Side-chain requirements for a minibinder against TusD

The site considered here on TusD, a component of the TusBCD sulfur relay complex, poses a problem of mixed chemistry. Its largely helical surface sets methionines and leucines beside charged side chains and exposed backbone, so a binder must cover nonpolar groups without stranding polar ones. All structures and binding outcomes that follow are computed, and none is measured.

The target sequence is: MKFNLLINPIHSWQDSNDHALILVQSMINHGHQINAVFFYGESSQIAAKPDFQISWKKLIQQQTFDLLICRTMIEYHEIKPQLEPEFKIVGMGHLTLAMEQSDRTVELV

The starting binder, of 88 residues, is: MRVSKDEVVIDFVDEYLGKIHTLIVMVSPDDPKLIRIIALDSKGEVDVEKDYDKKSAIKYLRAFQKLAPLLDPEYVKEAIKFVEEKLN

Co-folded model of the target and the binder:
Amino acid sequence: MKFNLLINPIHSWQDSNDHALILVQSMINHGHQINAVFFYGESSQIAAKPDFQISWKKLIQQQTFDLLICRTMIEYHEIKPQLEPEFKIVGMGHLTLAMEQSDRTVELV
Amino acid sequence: MRVSKDEVVIDFVDEYLGKIHTLIVMVSPDDPKLIRIIALDSKGEVDVEKDYDKKSAIKYLRAFQKLAPLLDPEYVKEAIKFVEEKLN
């Protein structure tokens, strides 16, 4: 079964990001396939936070998957990106593509 | 929404910036057994352009509807109808 993870925090994006890292590591350990992690809402702040990006780079060394940051949220929050090469800023069409290519999308708030 | 014999064009407004996004659904010019879906971002640039068989095109359209809360669901129904009619 192939999954996307949609990170859409309602409290602390840093806490949601930390929980997402733990969840993805557990999914990898249990042999699940991950297609993409999508950074929505305030988790788009990761685009300006290289230290937080490094943790995701380590995970994709274990299993390759896409790291996608929502363009609309970059613009809405007026973020000035400092991106590692593994992260891509994409539109809603790419999130839709990720959903079409997968069996489930799990939202983490 | 514009519907012709050759394509369906859906314009909608995002809930955050109030900007217009466009989805184009058409018979693929490269293969008449496929549907080309083109998603344009708010600047009019291509975000996705890909050819789909009938099942995958419908799956894309339903996923797109779930992510676009300001999009009239009737527009997605018309796009699915177009796909079904053209790839019958």

Binder helix 1 lies against the target stretch from Met92 to Glu100, strand 4 meets the same stretch, and a loop reaches across to target Thr72 through Tyr76. Each candidate edits the baseline, the best binder so far.

The first candidate carries S56D in helix 1, where the serine only grazes target Glu100. Applied to the starting binder, this edit yields a looser predicted binder and is set aside. No reliable pose emerges, but repulsion between neighbouring carboxylates is a plausible cause.

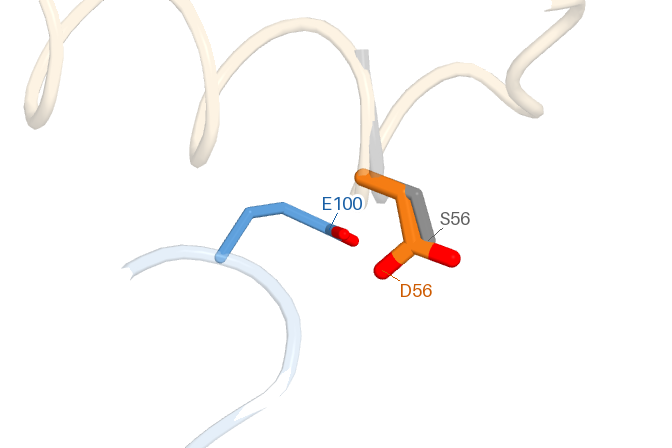
S56D beside target Glu100, with the old side chain in gray, the new one in orange and target residues in blue. Here and below, any dashes link polar atoms that lie close in one sampled model; the discussion ignores those that don't recur across predictions.

K66Y replaces a helix 1 lysine that has no stable contact with the target. The variant's engagement likely intensifies, and it becomes the baseline. Tyr66 rests on target Met99 and hydrogen-bonds to Glu107, suggesting that a ring tipped with a hydroxyl suits this border between nonpolar and charged surface.

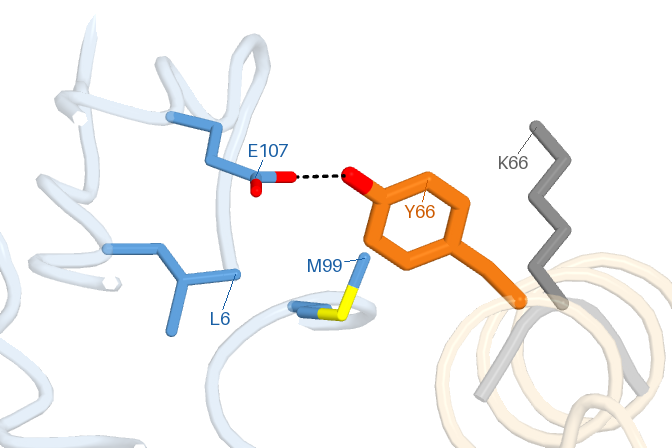
K66Y with target Leu6, Met99 and Glu107.

Y16W/V48A alters a loop tyrosine lying on target Thr72, Met73 and Tyr76, and a strand 4 valine touching Gly93 and His94. This variant is a keeper, with better predicted binding. Trp16 retains the tyrosine's partners and adds target Tyr40, Ala48 touches only Gly93, and binder Tyr52 reaches target Leu97. Broader ring coverage or relief of crowding could be responsible, and the pairing cannot separate them.

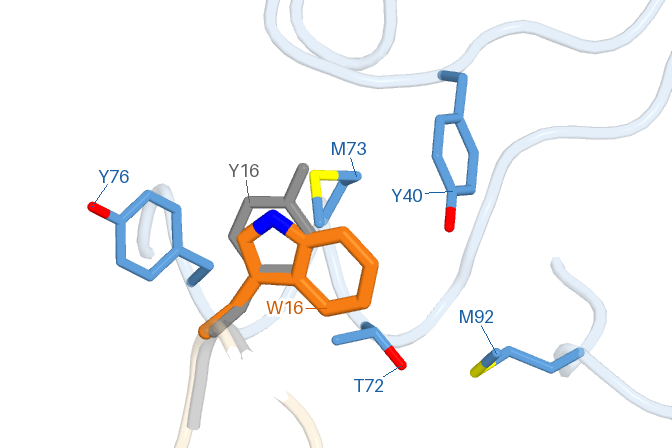
Y16W with target Tyr40, Thr72, Met73, Tyr76 and Met92.

F64R/A68E changes a helix 1 phenylalanine seated on target Met92 and Thr96, and a loop alanine that brushes Met92. The pair yields a far looser predicted binder and is discarded. The complex has no dependable pose; either charge may be costly to bury beside methionine.

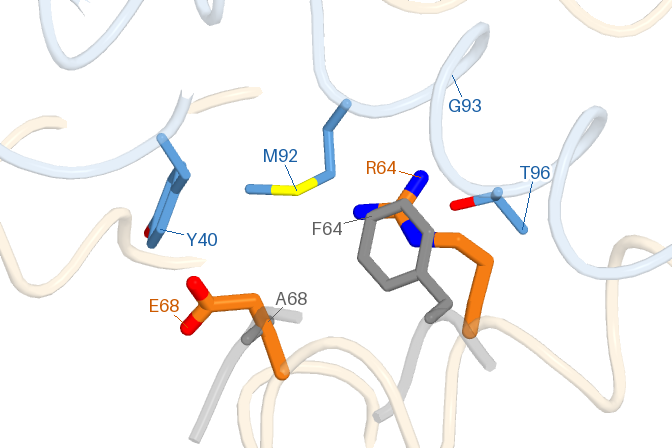
F64R/A68E with target Tyr40, Met92, Gly93 and Thr96.

W16K exchanges the loop tryptophan spanning target Tyr40, Thr72, Met73 and Tyr76. Engagement likely fades, so the tryptophan stays. Lys16 holds only Tyr76, through packing and a hydrogen bond to its backbone, and binder Lys19 loses its salt bridge to target Glu75. A slender chain apparently cannot replace a broad ring here.

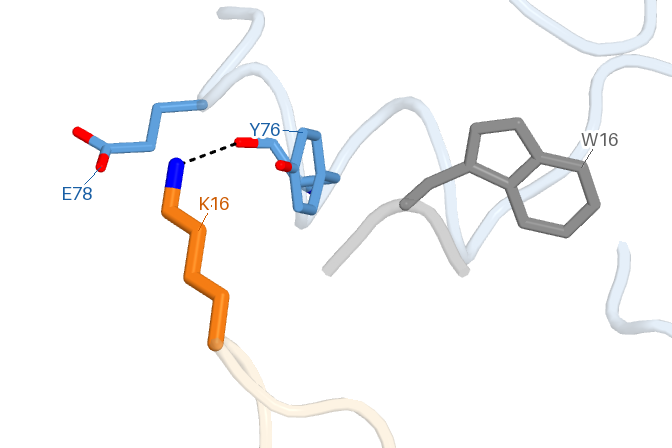
W16K with target Tyr76 and Glu78, the old binder laid onto the new pose.

F64Y/L67I edits helix 1, where Phe64 meets target Met92 and Thr96, and Leu67 meets Leu95, Thr96 and Met99. The prediction is no gain, no loss, and the baseline stands. Tyr64 adds target Gly93, while Ile67 trades Leu95 and Thr96 for Met92. Similar side chains seem to be tolerated, although opposing effects could cancel.

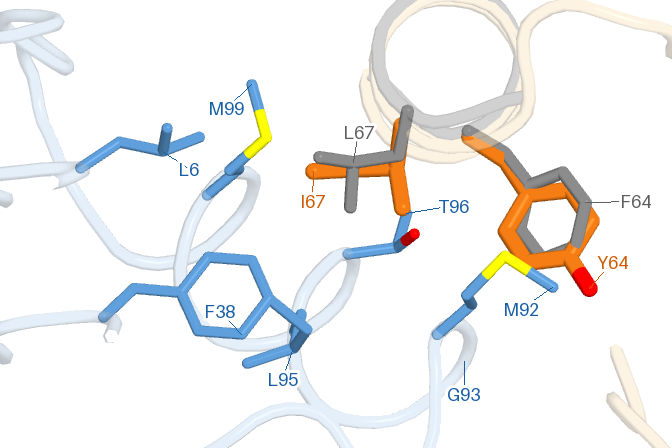
F64Y/L67I with target Leu6, Phe38, Met92, Gly93, Leu95, Thr96 and Met99.

H21W/K50L replaces a strand 2 histidine that skims target Thr72 and Met92, and a strand 4 lysine salt-bridged to Glu100. Together the edits yield a tighter predicted binder, the new baseline. Trp21 lies against target Gly91 and Met92, and Leu50 against Leu97. The added nonpolar burial presumably outweighs the lost salt bridge, though neither edit can be credited alone.

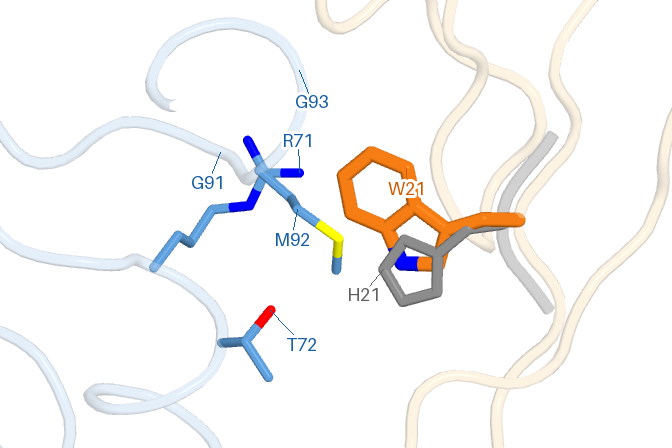
H21W with target Arg71, Thr72, Gly91, Met92 and Gly93.

S56Y/Y66F changes Ser56, now hydrogen-bonded to target Glu100, and Tyr66, which touches Met99 and bonds to Glu107. Engagement likely fades sharply, and both edits are rejected. No trustworthy pose is found. Phenylalanine lacks the hydroxyl for Glu107, and tyrosine may be too bulky at position 56, so either could be at fault.

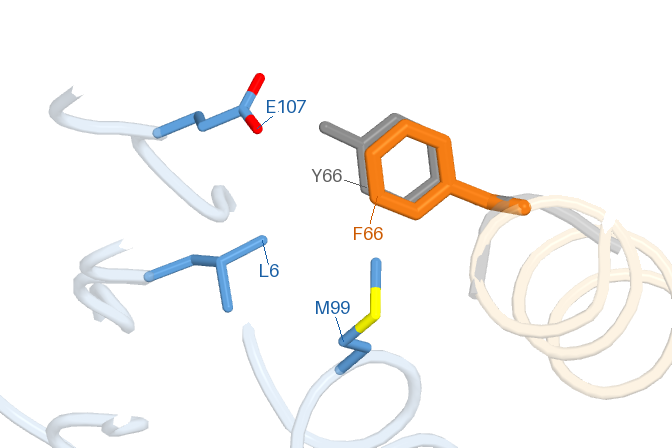
Y66F with target Leu6, Met99 and Glu107.

L17K substitutes the loop leucine that nestles against target Thr72, Glu75 and Tyr76. This variant is dropped for weaker predicted binding. Lys17 keeps Tyr76 and forms a salt bridge to target Glu78 but leaves Thr72 and Glu75. An ion pair, probably exposed to water, seems a poor exchange for the leucine's packing.

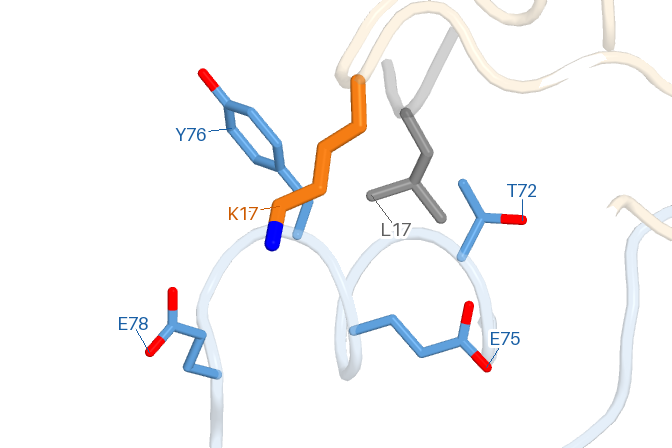
L17K with target Thr72, Glu75, Tyr76 and Glu78.

Y60L acts on a helix 1 tyrosine that lies across target Thr96, Leu97 and Glu100 and hydrogen-bonds to the backbone of Gly93. The edit yields a much looser predicted binder and is not retained. No pose is assigned with confidence. Leucine has neither the flat ring nor the hydroxyl, so hydrophobicity alone appears insufficient.

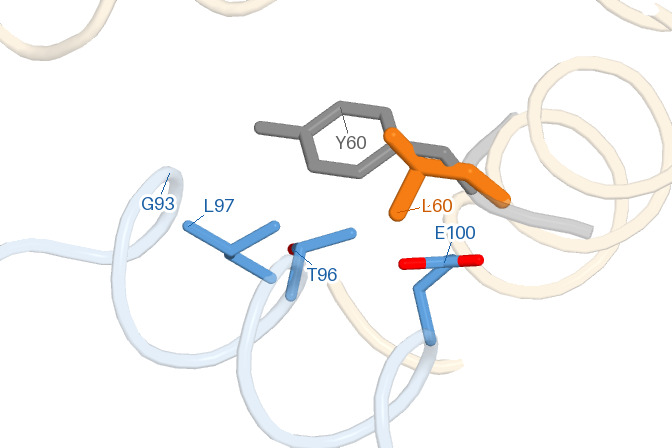
Y60L with target Gly93, Thr96, Leu97 and Glu100, the variant laid onto the earlier design's pose.

L50M/L67V alters Leu50, on target Leu97, and Leu67, now on Met92, Leu95, Thr96 and Met99. Engagement likely weakens, and both leucines remain. Met50 still touches Leu97, whereas Val67 no longer reaches Thr96 or Met99. The shorter valine may underfill its site, though a contribution from the methionine cannot be excluded.

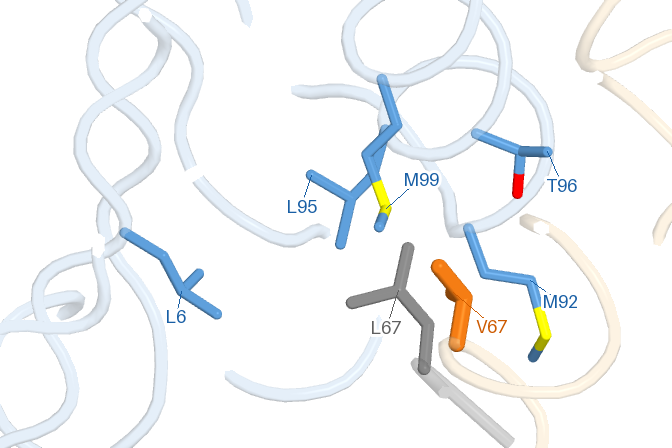
L67V with target Leu6, Met92, Leu95, Thr96 and Met99.

D47E/F64W involves the strand 4 aspartate, which pairs with target Arg71 and hydrogen-bonds to the backbone of Met92, Gly93 and His94, and Phe64, which covers Met92, Gly93 and Thr96. The variant is dropped, with far worse predicted binding. Its placement is uncertain. Both edits preserve chemical class but add size, which might displace the carboxylate from its backbone partners or crowd the ring's site.

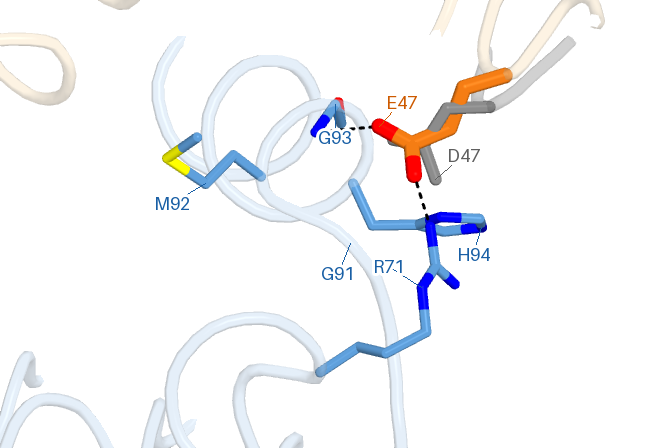
D47E with target Arg71, Gly91, Met92, Gly93 and His94.

A48L/A63L replaces the alanines facing target Gly93 from strand 4 and Met99 from helix 1. The pair yields a far looser predicted binder and is abandoned. Leu48 adds target Leu97 and Leu63 adds Glu100, yet binder Trp16 loses Thr72, Met73 and Tyr76. Extra bulk at one or both positions may shift the binder, so that local gains cost packing elsewhere.

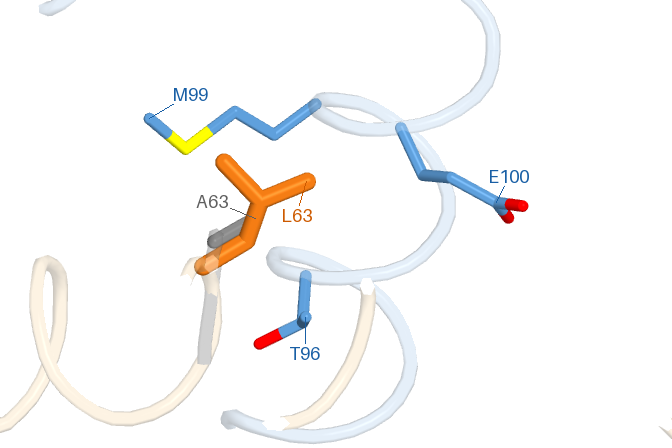
A63L with target Thr96, Met99 and Glu100.

Y60I/A63K changes the tyrosine bridging target Gly93, Thr96, Leu97 and Glu100, and the alanine against Met99. Engagement likely falls steeply, leaving the baseline unchanged. No credible pose results. As with Y60L, removal of the ring and hydroxyl could suffice, so the lysine's own effect is unknown.

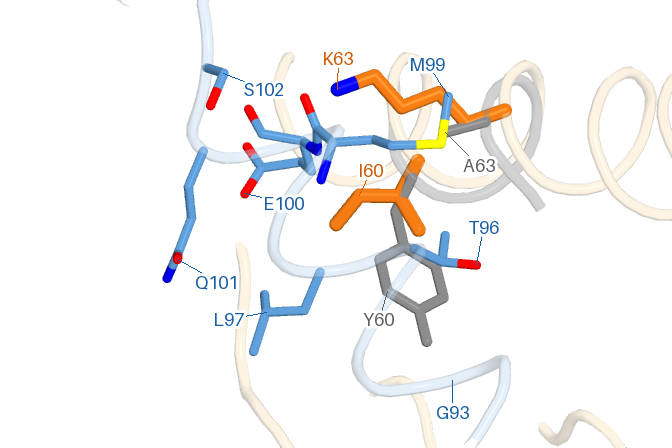
Y60I/A63K with target Gly93, Thr96, Leu97 and Met99 through Ser102, the variant laid onto the earlier design's pose.

S56I replaces the serine that hydrogen-bonds to target Glu100. This variant is dropped, since predicted binding is much worse. Ile56 touches Glu100 without bonding to it, and binder Tyr52 and Tyr60 both lose that residue. Taken with the aspartate and tyrosine variants, this suggests a need for a small, uncharged hydrogen-bond donor.

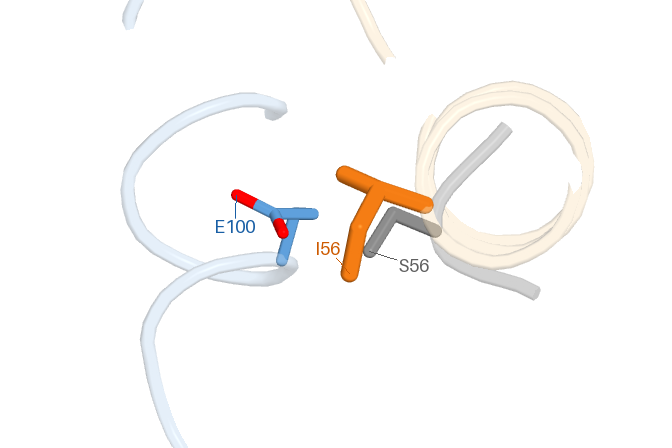
S56I beside target Glu100.

F12M/L67R alters a strand 1 phenylalanine in marginal contact with target Met92, and the leucine among Met92, Leu95, Thr96 and Met99. The edits yield a far looser predicted binder and are not adopted. The pose is unresolved. A charge in that nonpolar cluster is the likelier cause, although Phe12 may also support the binder's fold.

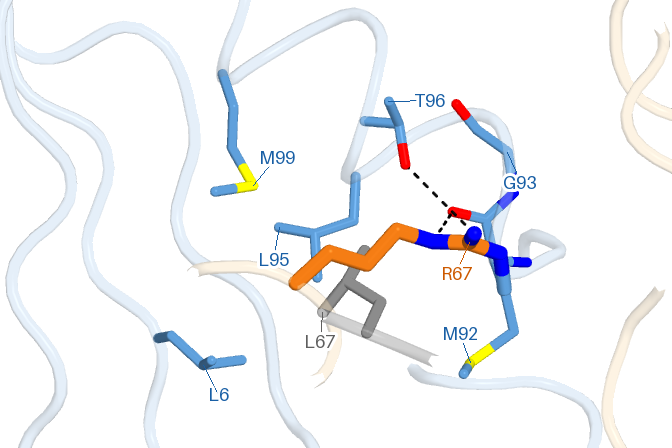
L67R with target Leu6, Met92, Gly93, Leu95, Thr96 and Met99.

The best design overall is thus Y16W/H21W/V48A/K50L/K66Y, which has a confidently modelled interface and is predicted to bind far better than the starting binder.

Its sequence is: MRVSKDEVVIDFVDEWLGKIWTLIVMVSPDDPKLIRIIALDSKGEVDAELDYDKKSAIKYLRAFQYLAPLLDPEYVKEAIKFVEEKLN

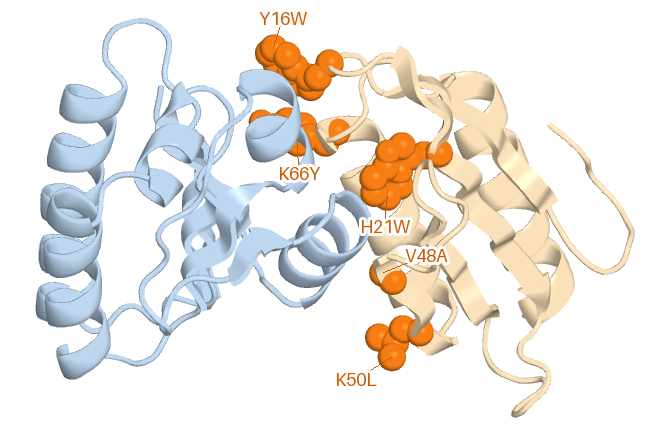
The final complex, with the target in pale blue, the binder in pale orange and side chains that differ from the start as orange spheres.

The predictions favor close-fitting, mostly nonpolar coverage of target Met92 through Met99. On the binder, this means Phe64 and Leu67, or the roughly equivalent tyrosine and isoleucine pair, flanked by Trp21 and Leu50, with alanines at positions 48 and 63. Tyr60 appears to be an anchor, joining ring packing to a bond with the target backbone. The patch around target Thr72 and Tyr76 prefers a broad aromatic at binder position 16 and leucine at 17.

Polar groups are favored where they meet a definite partner: binder Asp47 against target Arg71 and the Met92 to His94 backbone, Ser56 against Glu100, and Tyr66 against Glu107. The predictions argue against charges on the nonpolar patches, an acid or a bulky group at position 56, aliphatic substitutes for Tyr60, and enlarging both alanines, even when such edits make new contacts.